The target is a DUF448 domain-containing protein from Actinomycetes. Its site is a largely helical surface, bordered by loops and strand, where leucines sit among charged side chains. The binder is a nanobody. All structures and binding effects here are predictions from evaluating modelled interfaces, not measurements.

Target sequence: MAGPSPHRPERTCIGCRETAPRDQLMRLVREPAPDGTAPQIRLDPRKVAPGRGAWLHPDASCLDLALRRGGLARSFRGAVRTDQLLGDLEAFEPTIQWK

Starting nanobody: EVQLLESGGGLVQPGGSLRLSCAASGFTFSSSLMSWVRQAPGKGPEWVSGITGNGDKTYYADSVQGRFTISRDNSKNTLYLQMNSLRAEDTAVYYCARIQLLPLGRKKPRGGDASRGQGTLVTVSS

Co-folded model of the target and the binder:
Amino acid sequence: MAGPSPHRPERTCIGCRETAPRDQLMRLVREPAPDGTAPQIRLDPRKVAPGRGAWLHPDASCLDLALRRGGLARSFRGAVRTDQLLGDLEAFEPTIQWK
Amino acid sequence: EVQLLESGGGLVQPGGSLRLSCAASGFTFSSSLMSWVRQAPGKGPEWVSGITGNGDKTYYADSVQGRFTISRDNSKNTLYLQMNSLRAEDTAVYYCARIQLLPLGRKKPRGGDASRGQGTLVTVSS
Repeated sequence: MAGPSPHRPERTCIGCRETAPRDQLMRLVREPAPDGTAPQIRLDPRKVAPGRGAWLHPDASCLDLALRRGGLARSFRGAVRTDQLLGDLEAFEPTIQWK
Repeated sequence: EVQLLESGGGLVQPGGSLRLSCAASGFTFSSSLMSWVRQAPGKGPEWVSGITGNGDKTYYADSVQGRFTISRDNSKNTLYLQMNSLRAEDTAVYYCARIQLLPLGRKKPRGGDASRGQGTLVTVSS
């Protein structure tokens, strides 16, 4: 008999605030900034980067809500920059598959 | 049906300015994360700028930061790109795009889909 799958834990989407299996969500991580500037939020497509992560449906309305409502700053417990996040997402398909 | 129509491109000298417009229909524009993407001759698409549905956050690629300004008028379902201090390397077809993320396990569609318009040509040449 098979044990429970370790790859199916649930996480809460920071956009819509609903839970979903982890493998249905994107992971966002904080990239430490040199010299005291606010850290950038980056896409973690392999879900392996160390540190605190935030989780988001791969859905433009959930992303829009997260960007508008300050959920990223709350989730990461401080000011964050999102200057590179949309570029990360637009580039993601050519080089990285989901999951 | 989603429709996006870009306009305002043309020929301009280096250092000049242009304002691009994008008329949108067929979706709830005021709740859609929108972007501009450009494609120079012989090159792949390059993301340029993005804006949240209510317009309170804007985002720019490093190559255009400080020169370009994205904006929107939700009462007119229109997206704008003000381009100042234009350079030869800004020459490209500019596309208005609705940012679209794919469900896990599906590949992102490549070009020509309903998530972007036909484009408007900007040529920066002396």

Numbering runs sequentially along each chain, not by an antibody scheme. At the start, the binder's CDR1 and CDR2 meet the target helix carrying Leu63, Asp64, Leu67 and Arg68, while framework Trp47 rests on target Leu86, Gly87 and Glu90. Every substitution is made in the working design, meaning the best nanobody so far.

## Trial 1: S35Y

Ser35 in CDR1 only grazes target Glu90. On this prediction, S35Y would make binding weaker. The variant has no reliable pose, so contacts cannot explain the loss, though a tyrosine ring may be too bulky here.

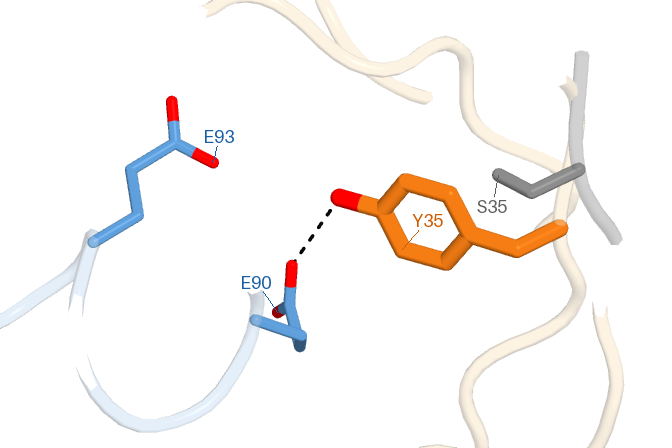
S35Y near target Glu90 and Glu93, with the old side chain gray, the new one orange and target residues blue. These views use one predicted model apiece and draw its polar contacts as dashes; some don't hold up in repeat predictions, and the text doesn't count them.

## Trial 2: S30E and L33Y

In CDR1, Ser30 makes no lasting contact and Leu33 leans on target Leu63. Carrying S30E and L33Y, the binder is predicted to bind less well than the working design. Its placement is uncertain. Tyrosine might crowd a leucine-to-leucine contact, but either substitution could be responsible.

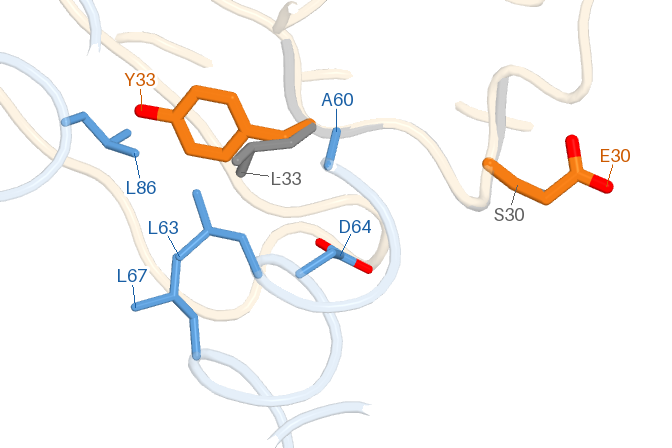
L33Y and S30E laid onto the earlier pose, with target Leu63, Asp64 and Leu67.

## Trial 3: T52D

Thr52 in CDR2 lies against target Leu67 and Arg68. For this binder, T52D is predicted to hinder binding. No dependable pose emerges. Possibly the cost of stripping water from a carboxylate beside leucine outweighs any attraction to the arginine.

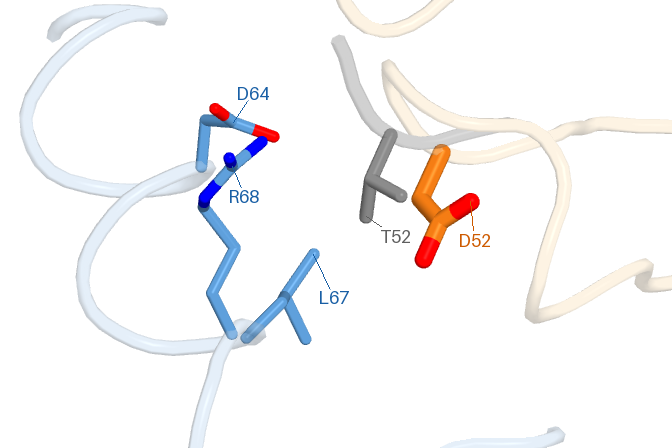
T52D with target Asp64, Leu67 and Arg68.

## Trial 4: T52I and R106G

Thr52, on target Leu67 and Arg68, now changes alongside CDR3's Arg106, which has no consistent partner. With T52I and R106G, the complex is expected to form far more readily, and both enter the working design.

Ile52 keeps the same neighbours and Gly106 has no steady contact. The pose shifts: binder Leu33 gains target Ala60, binder Pro45 gains target Trp98, and binder Leu101 leaves target Met26. Isoleucine plausibly suits the leucine and the arginine's hydrocarbon stem, though removing Arg106 may also contribute.

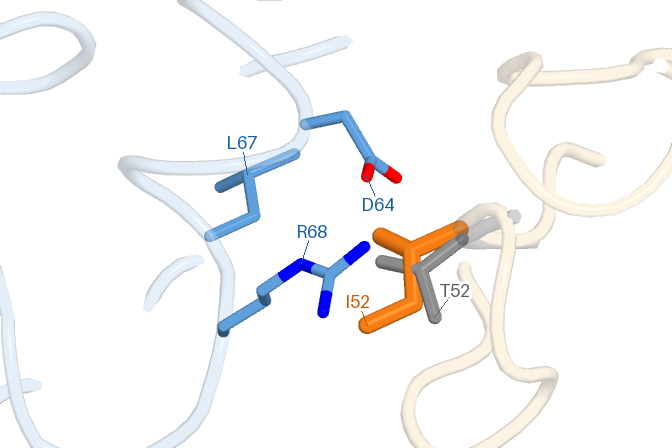
T52I with target Asp64, Leu67 and Arg68.

## Trial 5: L101D

Leu101 in CDR3 covers target Pro58, Asp59 and Leu63. On this prediction, L101D would make binding much weaker. The variant cannot be placed with confidence, but it likely gives up nonpolar packing while setting a negative charge beside target Asp59.

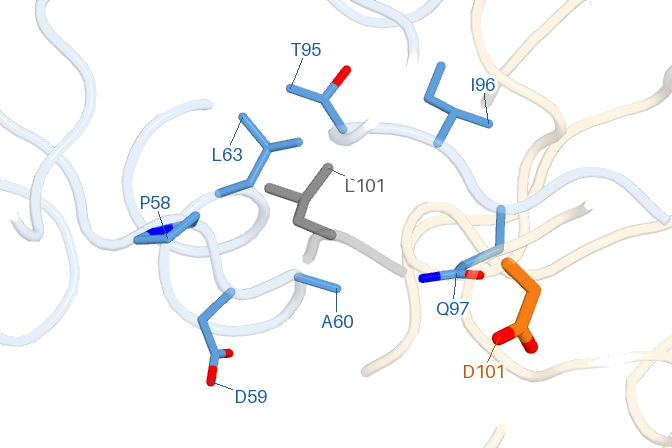
L101D laid onto the earlier pose, with target Pro58, Asp59 and Leu63.

## Trial 6: L33I and L104P

Leu33 touches target Ala60, Leu63, Asp64 and Leu86, while CDR3's Leu104 touches target Met26 and Pro58. Carrying L33I and L104P, the binder is about unchanged in predicted binding, and neither is kept. Ile33 loses only Ala60, and Pro104 meets target Gln24 instead. Both changes may be tolerated, or their effects may cancel.

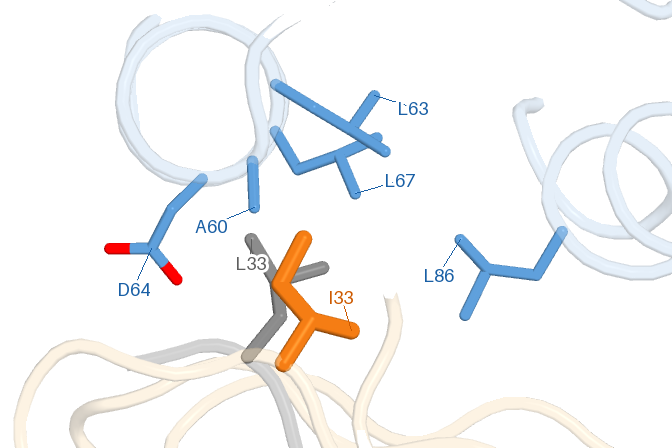
L33I with target Ala60, Leu63, Asp64 and Leu86.

## Trial 7: G53Y and L104A

The backbone of CDR2's Gly53 hydrogen-bonds to target Asp64, and Leu104 sits on target Met26 and Pro58. Together, G53Y and L104A greatly hinder modelled binding. With no trustworthy pose, crowding at 53 and lost packing at 104 remain guesses that this trial cannot separate.

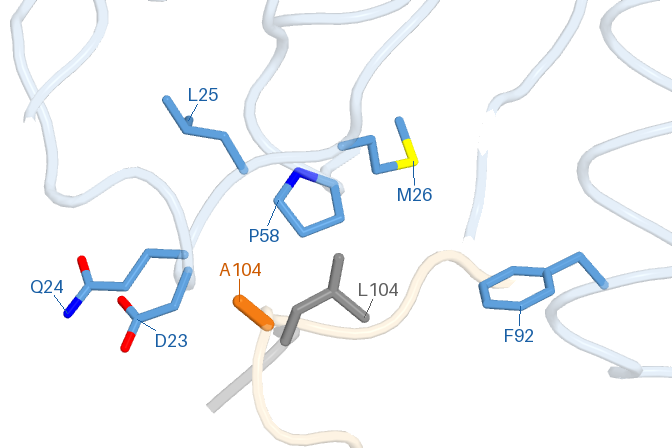
L104A with target Met26, Pro58 and Phe92.

## Trial 8: K57L

Lys57 in CDR2 donates a hydrogen bond to the backbone of target Leu67. After K57L, the complex is expected to form less readily. Leu57 still touches that residue, but its side chain cannot hydrogen-bond, and the packing seems a poor replacement.

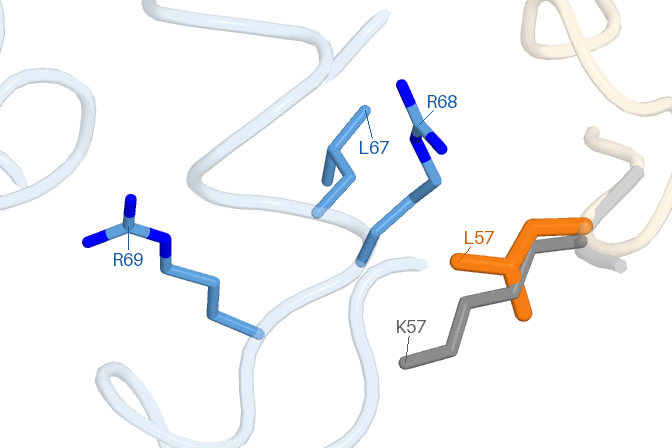
K57L with target Leu67, Arg68 and Arg69.

## Trial 9: Y59D and L102R

Tyr59 in CDR2 spans target Leu67, Thr82, Asp83 and Leu86, hydrogen-bonding to Thr82. Leu102 in CDR3 brushes target Pro58. On this prediction, Y59D with L102R would leave binding much the same, so the working design stays.

Asp59 contacts target Asp83, Gln84 and Leu86 and hydrogen-bonds to the Gly87 backbone, while Arg102 forms a salt bridge with target Glu93. These polar gains may offset the lost ring.

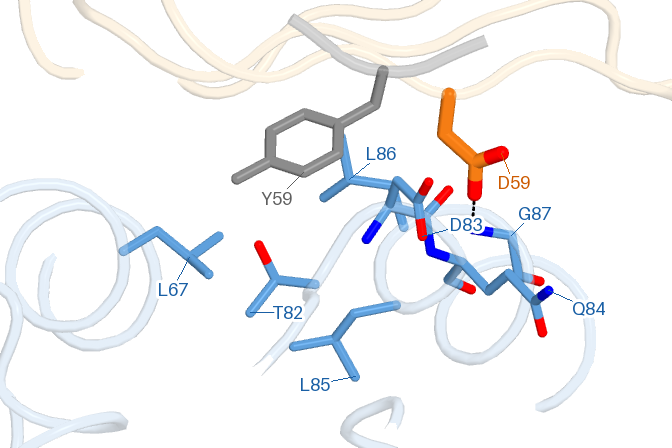
Y59D with target Leu67, Thr82, Asp83, Leu86 and Gly87.

## Trial 10: G53S

Gly53 holds target Asp64 through its backbone alone. Carrying G53S, the binder improves in predicted binding and becomes the working design. Ser53 retains the backbone bond and adds a side-chain hydrogen bond to the same aspartate. The likely advantage is a hydroxyl that reaches the carboxylate while taking little room.

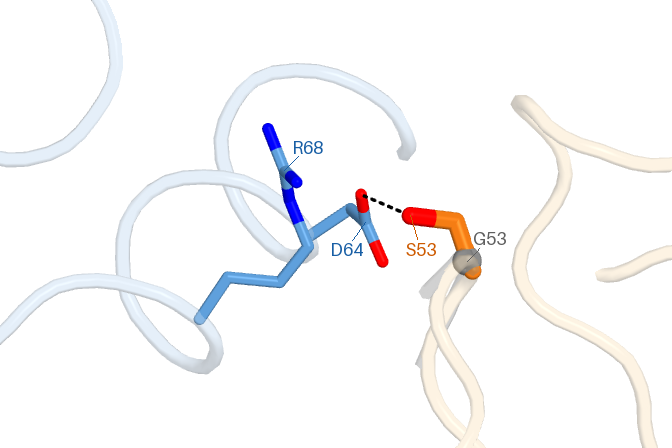
G53S with target Asp64 and Arg68.

## Trial 11: S53K and N54D

Ser53 hydrogen-bonds to target Asp64, and neighbouring Asn54 rests on target Arg68. For this binder, S53K with N54D hinders computed binding.

Asp54 makes a salt bridge with target Arg68, and binder Val37 gains target Glu90. Lys53 keeps the backbone bond, but its side chain merely lies against the aspartate. Losing serine's hydrogen bond may outweigh the gains, however complementary the charges look.

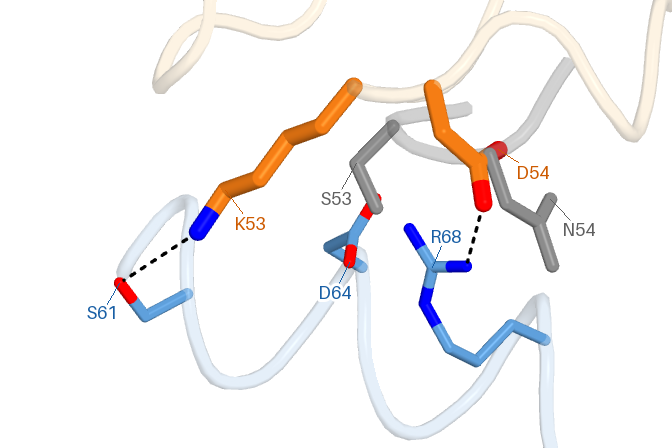
S53K and N54D with target Ser61, Asp64 and Arg68.

## Trial 12: L33I

Leu33 now contacts target Leu63 and Asp64. With L33I alone, the complex is expected to form about as readily, and the substitution is not adopted. Ile33 keeps both partners, although binder Arg116 loses target Trp98. The two aliphatic isomers appear interchangeable here.

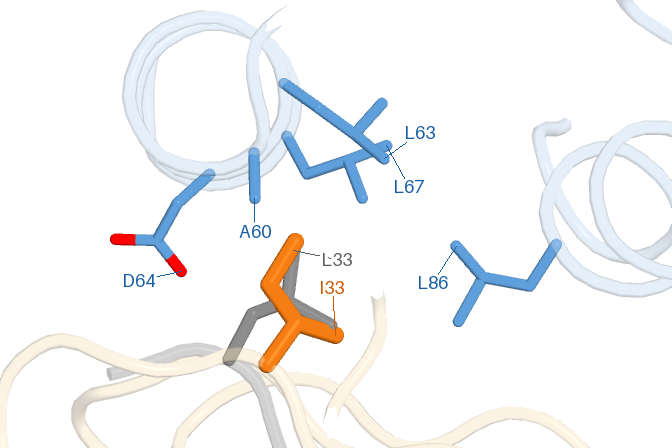
L33I with target Leu63, Asp64 and Leu67.

## Trial 13: L33I and P103A

Leu33 again starts on target Leu63 and Asp64, while CDR3's Pro103 scarcely reaches target Pro58. On this prediction, L33I with P103A would make binding stronger, and both carry forward.

In a shifted pose, Ala103 settles against target Phe92 and Glu93, its backbone hydrogen-bonding to the glutamate. Ile33 adds target Leu86. Binder Val37, Pro45 and Ala97 gain target Glu90, Ile96 and Thr95 respectively, while binder Arg116 loses target Trp98. Since L33I alone is neutral, P103A probably makes the difference, perhaps with help from Ile33. Replacing proline frees the loop and supplies a backbone NH.

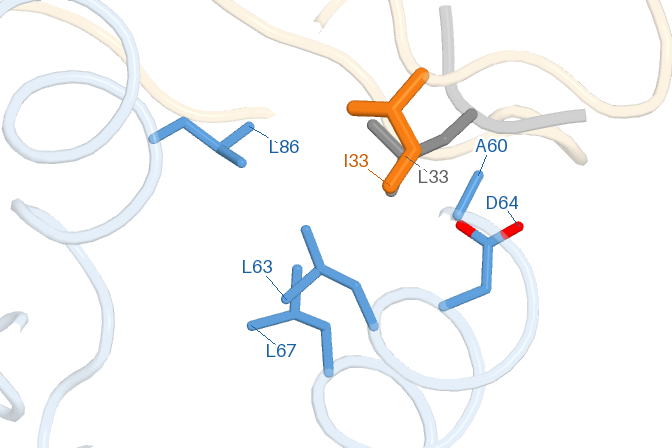
L33I with target Leu63, Asp64 and Leu86.

## Trial 14: Y59N

Tyr59 lies across target Leu67, Thr82 and Leu86. Carrying Y59N, the binder falls behind the working design in predicted binding. Asn59 hydrogen-bonds to the target's Thr82 backbone and touches Asp83, and binder Gln100 gains target Glu93. Position 59 loses both leucines, however, which suggests that the ring's nonpolar coverage is worth more.

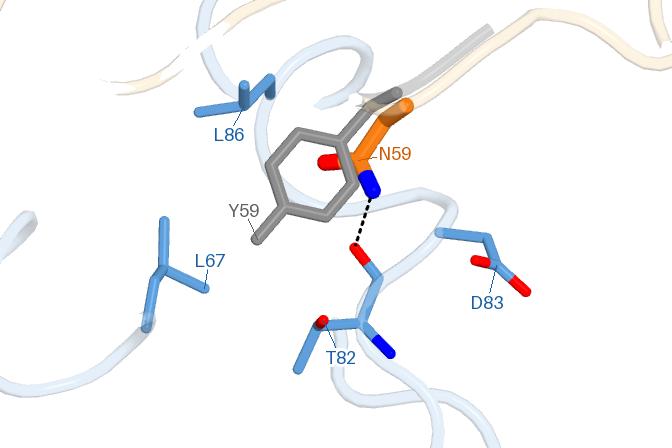
Y59N with target Leu67, Thr82, Asp83 and Leu86.

## Trial 15: A103S

Ala103 touches target Phe92 and Glu93, with a backbone hydrogen bond to the latter. A103S is roughly neutral for modelled binding and is not kept. Ser103 loses the phenylalanine but preserves the glutamate interactions, while binder Leu101 and Ser115 gain target Leu63 and Thr95 respectively. The backbone may matter more here than which small side chain it carries.

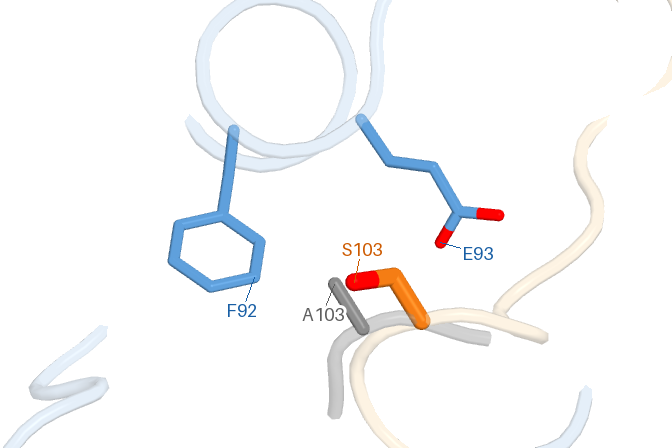
A103S with target Phe92 and Glu93.

## Trial 16: N54S and L104P

Asn54 just skims target Arg68, whereas Leu104 now nestles among target Met26, Leu43, Pro45 and Phe92. With N54S and L104P, the complex is expected to form less readily.

Ser54 still skims the arginine. Pro104 touches only target Pro58, and binder Ala103 loses its packing and hydrogen bond, though binder Leu101 gains target Leu63. Proline is the likelier cause, perhaps because Leu104 has a fuller hydrophobic seat to lose than in trial 6.

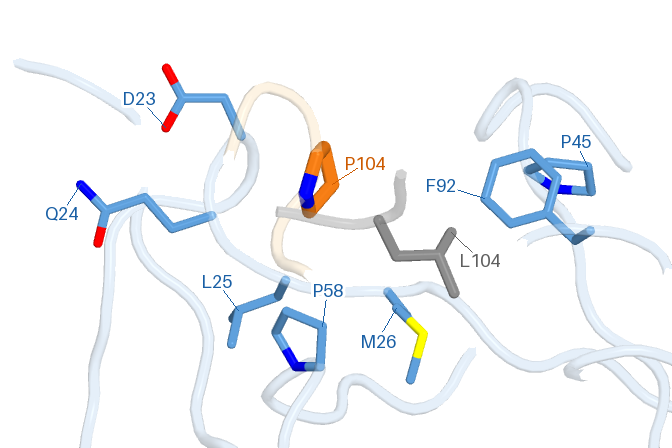
L104P with target Met26, Pro45, Pro58 and Phe92.

## Trial 17: S31W and Q100K

Ser31 in CDR1 has no stable partner, and CDR3's Gln100 lightly touches target Glu93. On this prediction, S31W with Q100K would weaken binding. Trp31 finds no partner either, Lys100 lies against the glutamate without a salt bridge, and binder Arg116 loses its hydrogen bond to the target's Thr95 backbone. That loss may matter, but the contacts single out neither substitution.

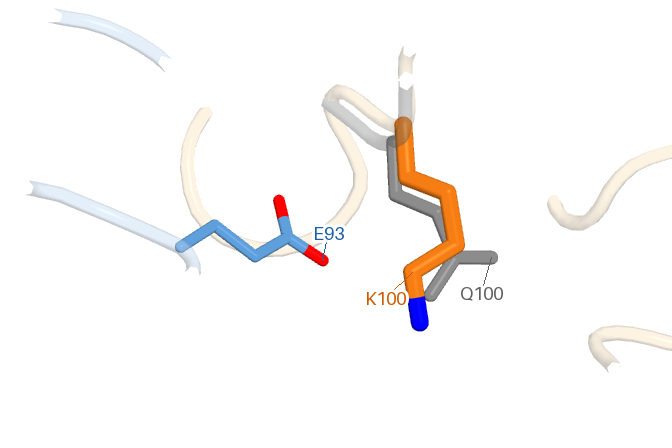
Q100K with target Glu93.

## Trial 18: S53R and R98H

Ser53 bonds to target Asp64 through backbone and side chain, and CDR3's Arg98 grazes target Thr95. Carrying S53R and R98H, the binder is severely impaired in predicted binding.

Arg53 contacts target Ser61 and Asp64 but keeps only the backbone bond, while His98 remains marginal. Binder Ile99 and Leu102 gain packing on target Leu86 and Glu93 respectively. Against that, binder Pro45 loses target Ile96, Leu104 loses target Leu43, and Arg116 loses its bond to target Thr95. The missing hydroxyl and these scattered losses may together explain the drop.

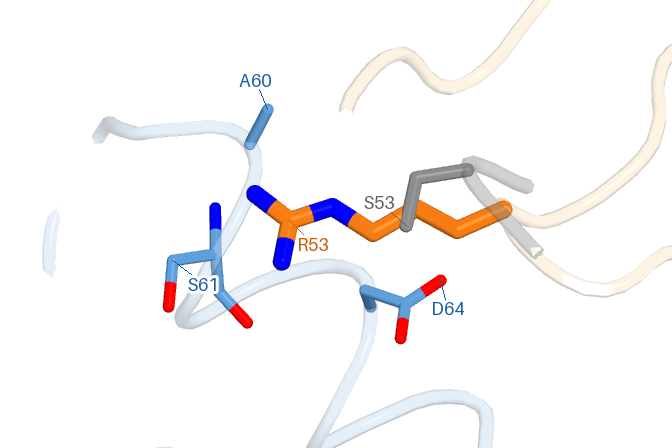
S53R with target Ala60, Ser61 and Asp64.

## What the target wants

The best design overall comes from trial 13. It carries L33I, T52I, G53S, P103A and R106G, and is predicted to bind far better than the start, with a confidently modelled interface.

Final nanobody: EVQLLESGGGLVQPGGSLRLSCAASGFTFSSSIMSWVRQAPGKGPEWVSGIISNGDKTYYADSVQGRFTISRDNSKNTLYLQMNSLRAEDTAVYYCARIQLLALGGKKPRGGDASRGQGTLVTVSS

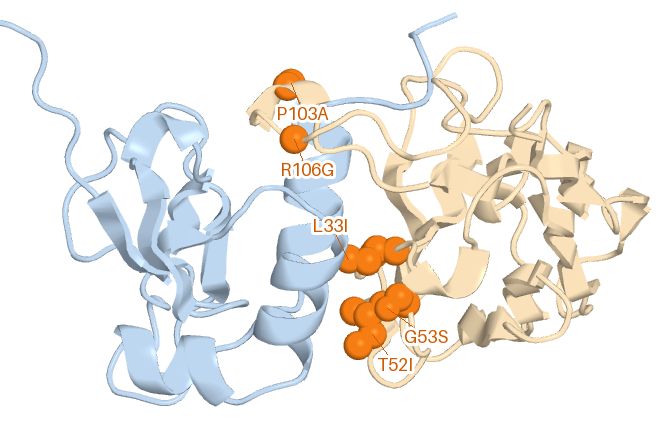
The final complex, with the target pale blue, the binder pale orange and side chains that differ from the start as orange spheres.

Along the helices, the predictions favor nonpolar cover: leucine or isoleucine at binder position 33 against target Leu63, isoleucine at 52 against target Leu67 and Arg68, and tyrosine at 59 across target Leu67 and Leu86. They also favor serine at 53 to hydrogen-bond with target Asp64, and lysine over leucine at 57.

In CDR3, they favor leucine at 101 beside target Pro58, alanine or serine at 103 with its backbone free to bond to target Glu93, and leucine at 104 in the patch around target Met26 and Phe92. The binder's framework residues Val37, Pro45, Trp47, Tyr95 and Arg116 also contact the target, though no trial varies them.

The predictions argue against aspartate at 52 or 101, tyrosine at 35 and asparagine at 59. Large side chains at 53 also fare poorly, as does proline at 104 once the leucine is well seated, although that evidence comes only from paired substitutions. Charge matching alone is an unreliable guide, since neither variant with a new salt bridge improves predicted binding.